Side-chain substitutions in a minibinder designed against a LexA repressor DNA-binding domain

The target was the LexA repressor DNA-binding domain-containing protein from Chloroflexota bacterium.

Target sequence: MPAESKHSDSRQRRYDRLAVLDYIDTYIQTHQYSPSQRIIYRALKMSAPSVAHNALHALERQGLLTIKPMPRGWPTVLEITPLGVERLRQWRAEQEATSDEATQ

Starting binder sequence: MSRRTRRRARRLIRREARRIARRLRRENEEDYRIFREFEEDREARRQVLRLFERVVEEDPNASEEDLLESLLNIIHTVFERFKERLAQ

In silico complex, binder last:
Amino acid sequence: MPAESKHSDSRQRRYDRLAVLDYIDTYIQTHQYSPSQRIIYRALKMSAPSVAHNALHALERQGLLTIKPMPRGWPTVLEITPLGVERLRQWRAEQEATSDEATQ
Amino acid sequence: MSRRTRRRARRLIRREARRIARRLRRENEEDYRIFREFEEDREARRQVLRLFERVVEEDPNASEEDLLESLLNIIHTVFERFKERLAQ
Repeated sequence: MPAESKHSDSRQRRYDRLAVLDYIDTYIQTHQYSPSQRIIYRALKMSAPSVAHNALHALERQGLLTIKPMPRGWPTVLEITPLGVERLRQWRAEQEATSDEATQ
Repeated sequence: MSRRTRRRARRLIRREARRIARRLRRENEEDYRIFREFEEDREARRQVLRLFERVVEEDPNASEEDLLESLLNIIHTVFERFKERLAQ
């Protein structure tokens, strides 16, 4: 099997997207309202607001997130889909298992 | 929370609710009608106020722009919940 897949930047961005989804889920559970793109980009120390925008739309294309349409000028409302909840559960379990392995 | 901070929060909520209603009237008649009911719903009003007062408490030095962004997120979130309750 070729080793080129280990160096794909596209794969790193995919993992970053689940971390974005994790932040959104935690924020909603803690605050009881969804974060704005600005809150997300600042909290995750992204290089530009467009990085957050692209991550949110990628999550929506994957069916993990719904971006609610609103009148022009409103901040968007973000909702995590049932598929997104399941994917987060799997991702969080993988993080816990990897952390245990790394400690040994 | 101080009485001054609470009065400021209520003033901002009323102002933004009026702006939202005017925009909805132009752009989405159905949401406008539901938003008018939402504005009068006592539980929805309490929810918006509670969440926004927490925002103001947690960042007393926030700019008005930051506070209004959070407020719009709160109103929109609670409004979507209100619409879901009506559909049940």

All structures and effects on binding described here were computed, and none has been tested by experiment.

(1) The first variant introduced Arg81Ile into helix 4 of the starting binder, which served as the baseline. Arg81 had formed a hydrogen bond with the backbone of target Gln32. Predicted affinity decreased. The variant could not be placed reliably on the target, so its contacts were unknown, but an isoleucine side chain cannot donate a hydrogen bond, and this probably contributed.

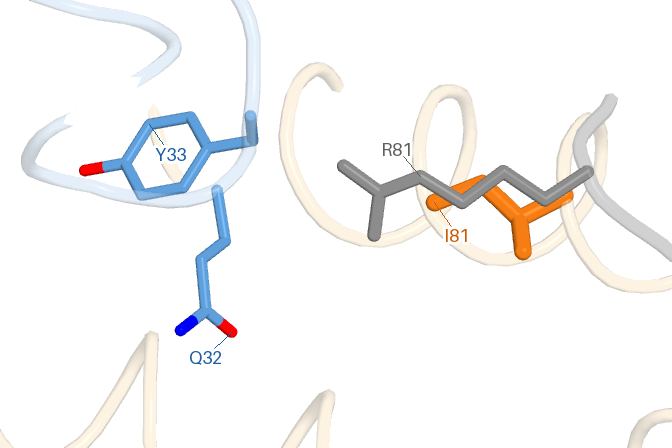
Arg81Ile near target Gln32 and Tyr33, with the old side chain in gray, the new one in orange and target residues in blue. Throughout, dashed lines are the polar contacts of just the one model drawn; the discussion ignores those that don't recur across predictions.

(2) Arg50Glu reversed the charge of a binder residue in helix 3 that was hydrogen-bonded to target Gln32. Predicted affinity remained about the same, and the baseline was kept. Glu50 made no consistent contact with the target. The original bond therefore seemed to be worth little, as is common where water can replace a polar partner.

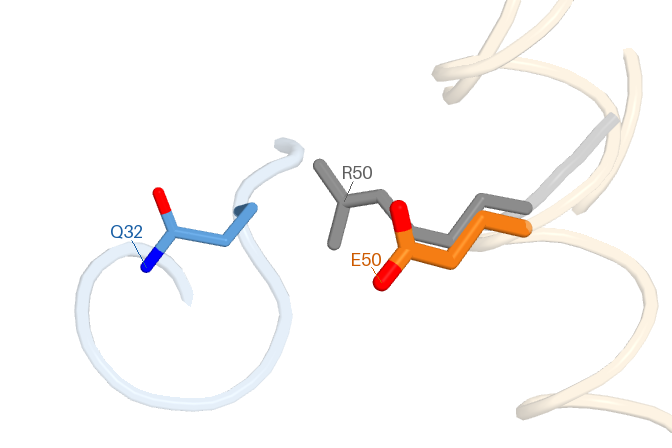
Arg50Glu shown with target Gln32.

(3) In helix 4, binder Glu65 only grazed target Arg38 and was replaced in the variant Glu65His. There was no appreciable change in predicted affinity, and the substitution was not adopted. His65 was equally marginal to Arg38, suggesting that a negative charge here lay too far out to form a useful pair.

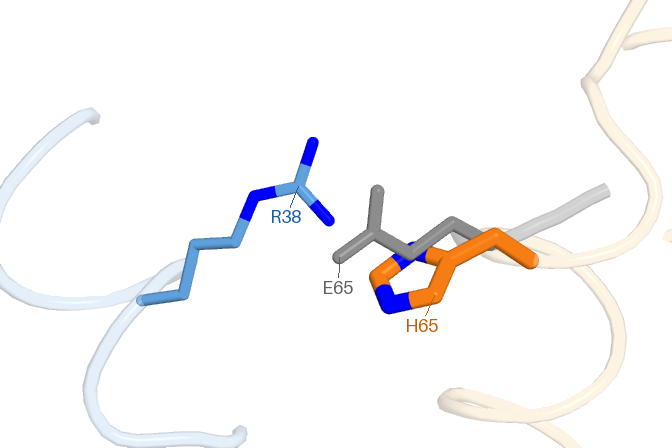
Glu65His shown with target Arg38.

(4) Arg54Thr altered a helix 3 residue of the binder that donated a hydrogen bond to the backbone of target His31. The result was a decrease in predicted affinity, and Arg54 stayed. No dependable binding arrangement emerged. Threonine can form hydrogen bonds, but it was probably too short to reach the backbone that arginine had reached.

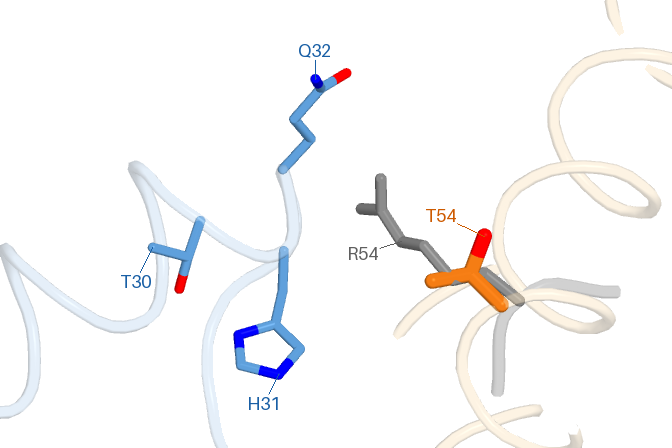
Arg54Thr beside target Thr30, His31 and Gln32.

(5) With Arg81Leu, the binder residue bonded to the backbone of target Gln32 was changed again. Predicted affinity fell, the position of the binder became uncertain, and the variant was discarded. Leucine and isoleucine branch differently yet fared alike, which pointed to the loss of arginine's long, polar side chain as the shared cause.

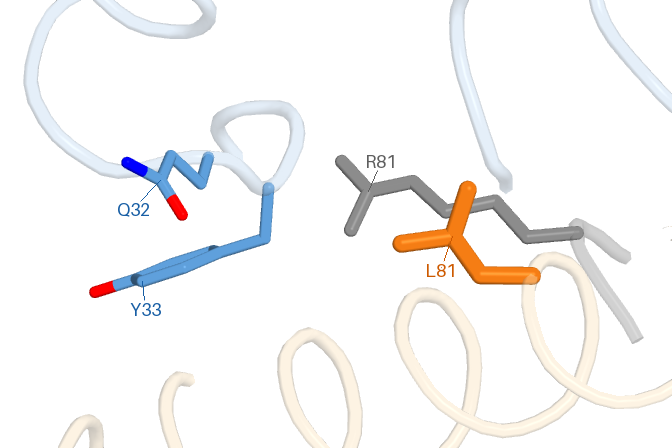
Arg81Leu beside target Gln32 and Tyr33.

(6) Glu27Asp shortened an acidic side chain in binder helix 1 that lightly brushed target Pro71 and Arg72. The baseline was retained, since predicted affinity hardly moved. Asp27 kept only a faint contact with Arg72. Side-chain length apparently mattered little at this edge of the interface.

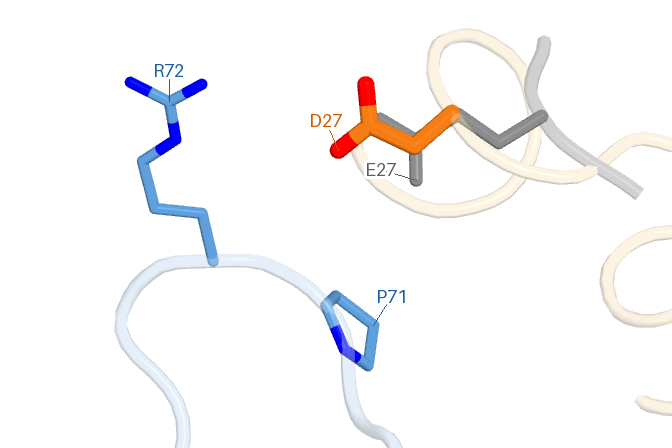
Glu27Asp near target Pro71 and Arg72.

(7) Binder Leu24, also in helix 1, rested against target Pro71 and was enlarged by Leu24Phe. Predicted affinity was essentially unchanged, and leucine was kept. Phe24 lay against both Pro71 and target Trp74, while binder Arg54 gained a hydrogen bond to the backbone of target Thr30. The site evidently had room for an aromatic ring, although the contacts did not explain why these additions brought no benefit.

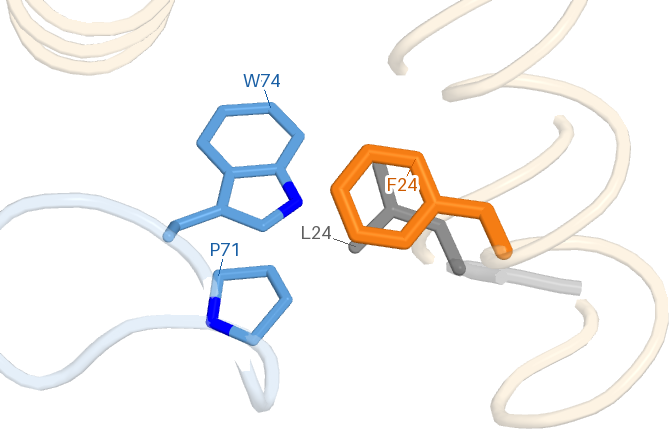
Leu24Phe with target Pro71 and Trp74.

(8) Glu27Ala removed the charge and most of the side chain from the binder residue that skirted target Pro71 and Arg72. This left predicted affinity at about the baseline level and was not carried forward. Ala27 settled against Pro71. Since glutamate, aspartate and alanine performed similarly, attraction to Arg72 seemed to contribute little from this position.

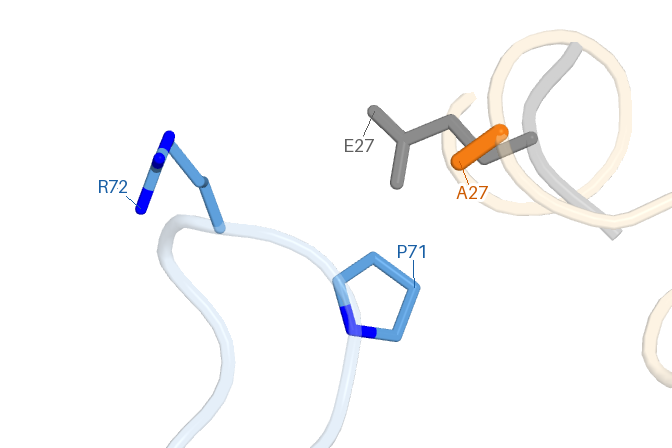
Glu27Ala near target Pro71 and Arg72.

(9) Glu69Gln exchanged an acid for its amide in binder helix 4. Glu69 had lain against target Ser36 and Arg38, forming a hydrogen bond with the former and a salt bridge with the latter. A decrease in predicted affinity followed, and the glutamate was retained. The modeled complex was too uncertain for contacts to be assigned. Because glutamine has nearly the same size and shape, the missing negative charge was the likeliest cause.

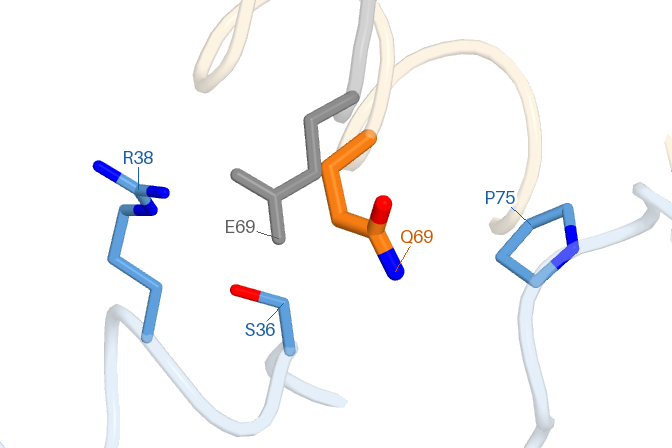
Glu69Gln among target Ser36, Arg38 and Pro75.

(10) Leu72Tyr placed a phenolic side chain in binder helix 4, where leucine had been in nonpolar contact with target Pro75. Predicted affinity decreased sharply, and the variant was rejected. No convincing placement on the target was found. The larger, rigid ring may have crowded the target loop around Pro75 or brought its hydroxyl group into unsuitable surroundings.

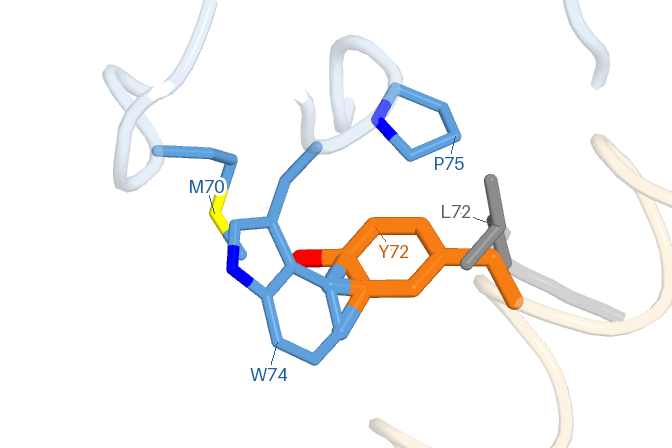
Leu72Tyr with target Met70, Trp74 and Pro75.

(11) One turn further along the helix, His76Leu replaced a binder histidine that touched target Met70, Trp74 and Val77 and was hydrogen-bonded to the backbone of target Pro75. Predicted affinity increased greatly, and this variant became the baseline. Leu76 gave up the hydrogen bond and the Val77 contact and nestled against Met70, Trp74 and Pro75. Binder Arg23 and Leu24 also came to lie on Trp74, and binder Arg54 bonded to the backbone of target Thr30. Meanwhile, Leu24 left target Pro71, binder Asp66 lost its salt bridge to target Arg38, and binder Glu69 lost its hydrogen bond to target Ser36. The hydrophobic patch probably suited leucine better than a polar ring, which is costly to strip of water, and the gain apparently outweighed the lost polar bonds.

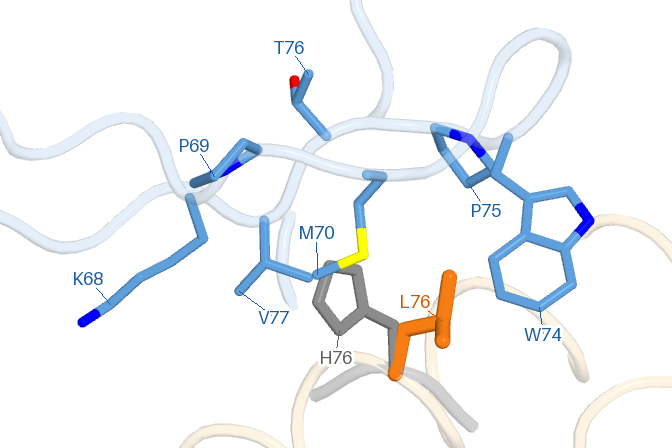
His76Leu with target Lys68, Pro69, Met70, Trp74, Pro75, Thr76 and Val77.

(12) On the new baseline, Arg50Gln neutralized the binder residue that was hydrogen-bonded to target Gln32. No clear difference in predicted affinity resulted, so arginine remained. Like glutamate before it, Gln50 found no lasting partner on the target. Positive, negative and neutral side chains had all been tolerated, supporting the view that this bond was dispensable.

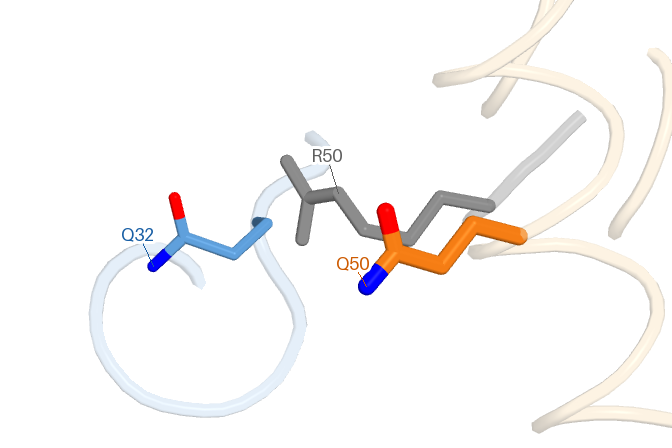
Arg50Gln shown with target Gln32.

(13) Glu69Tyr put an aromatic residue in place of the binder glutamate that still formed a salt bridge with target Arg38. Predicted affinity declined, and the substitution was dropped. Tyr69 spread across target Ser36, Arg38 and Pro75, but this broader contact did not appear to compensate for the salt bridge. As with glutamine, the result suggested that the position needed a negative charge.

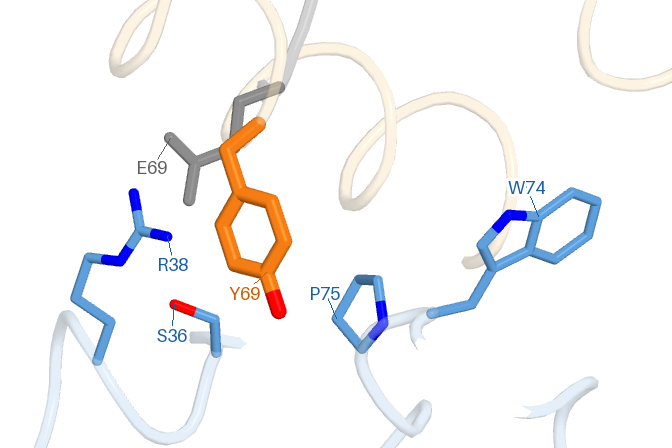
Glu69Tyr among target Ser36, Arg38, Trp74 and Pro75.

(14) Binder Ile74, in helix 4, leaned on target Tyr33 and was the site of Ile74Met. The variant showed a decrease in predicted affinity and was set aside. Met74 still touched Tyr33, but binder Val55 in helix 3 no longer did. The compact, branched isoleucine may have helped both helices meet the tyrosine ring in a way that flexible methionine could not.

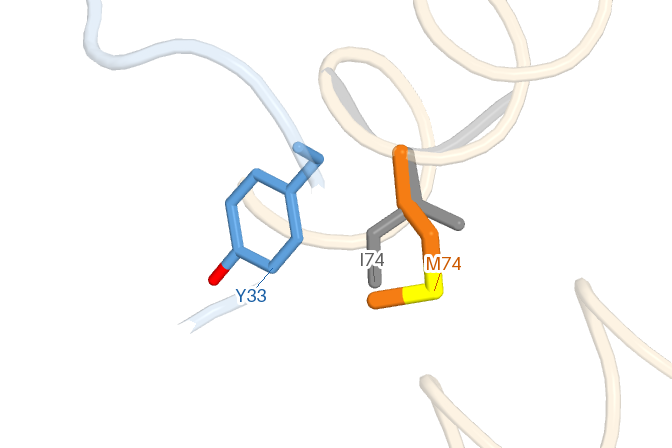
Ile74Met beside target Tyr33.

(15) Leu76Met lengthened the binder side chain seated against target Met70, Trp74 and Pro75. A large decrease in predicted affinity kept leucine in the baseline. Met76 reached Met70 and Trp74 but lost contact with Pro75. Hydrophobicity alone thus seemed insufficient, and leucine's branched shape probably fitted this patch better than either methionine or histidine did.

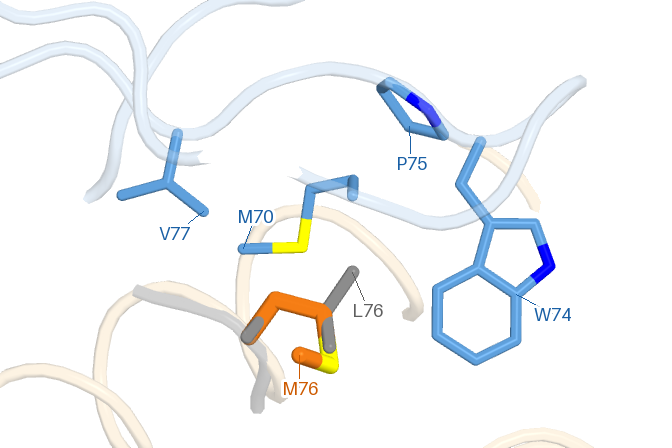
Leu76Met with target Met70, Trp74, Pro75 and Val77.

(16) Glu80Val changed a helix 4 residue of the binder that, in the current baseline, lay against target Lys68, Met70 and Val77 without the salt bridge to Lys68 seen at the start. Predicted affinity increased, and the substitution joined His76Leu in the baseline. Val80 retained the contacts with Lys68 and Val77, though not Met70, while binder Arg54 came to rest on target His31 and regained its bond to that residue's backbone. A small nonpolar group plausibly matched Val77 and the hydrocarbon stem of Lys68 better than a carboxylate did.

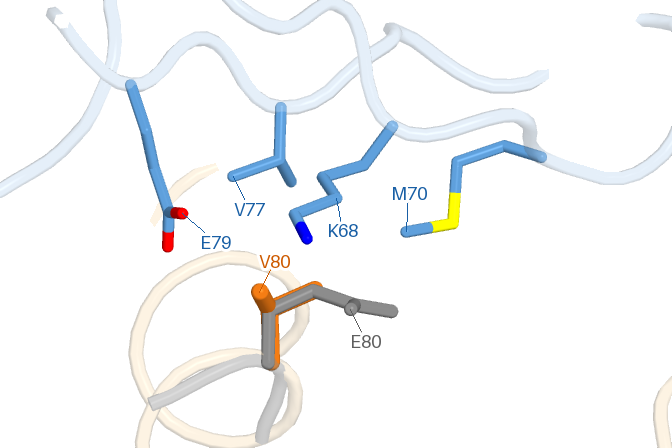
Glu80Val among target Lys68, Met70, Val77 and Glu79.

(17) Val80Lys introduced a long, basic side chain where the binder's valine met target Lys68 and Val77. Predicted affinity dropped steeply, and valine was kept. The binder could no longer be positioned with confidence. Lysine would have brought a charge to a largely nonpolar contact, as glutamate had, and may also have been repelled by target Lys68.

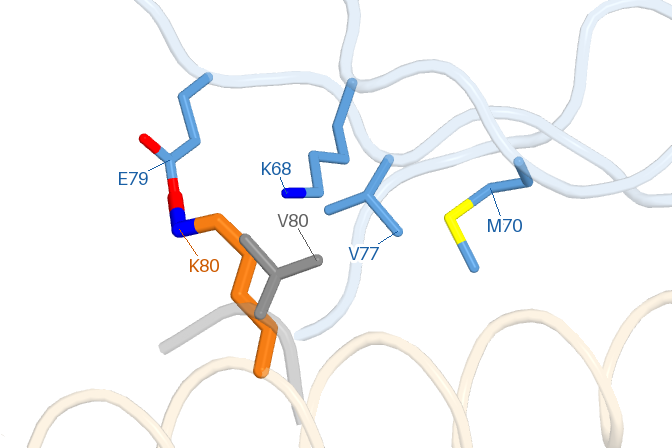
Val80Lys among target Lys68, Met70, Val77 and Glu79.

The best design overall was His76Leu/Glu80Val, which had a confidently modeled interface and a much higher predicted affinity than the starting binder.

Final binder sequence: MSRRTRRRARRLIRREARRIARRLRRENEEDYRIFREFEEDREARRQVLRLFERVVEEDPNASEEDLLESLLNIILTVFVRFKERLAQ

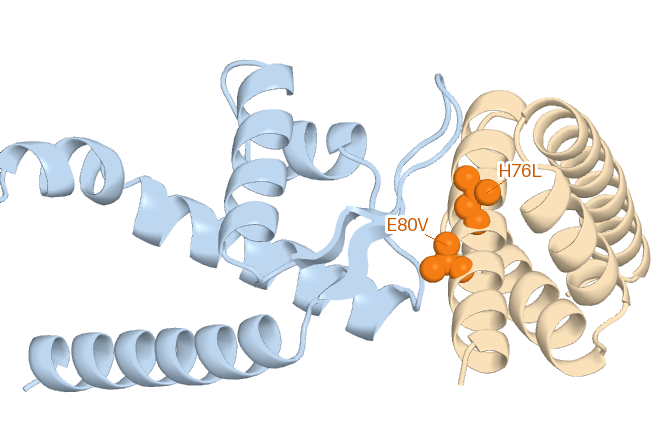
The final complex, with the target in pale blue, the binder in pale orange and the side chains that differ from the start as orange spheres.

Taken together, the predictions favored closely fitting nonpolar side chains along binder helix 4. Leucines at positions 72 and 76 covered the target patch formed by Met70, Trp74 and Pro75, and valine at 80 extended the contact to target Lys68 and Val77. Binder Ile20, Arg23 and Leu24 also lay against target Trp74. Target Tyr33 was met by binder Ile74, where isoleucine was preferred to methionine, together with binder Val55, Asn73 and Thr77, which were never varied.

Around these contacts, the predictions favored specific polar groups on the binder: an acid at 69 to pair with target Arg38, and long hydrogen-bond donors, here arginines, at 54 and 81 to reach the target backbone from Thr30 to Gln32. Binder positions 24, 27, 50 and 65 tolerated the substitutions tried without a predicted gain. The choices to avoid in the binder, on this computed evidence, were a bulky aromatic at 72, methionine at 74 or 76, histidine at 76, a charge at 80 (especially a positive one), loss of the acid at 69, and shorter or nonpolar replacements for the arginines at 54 and 81.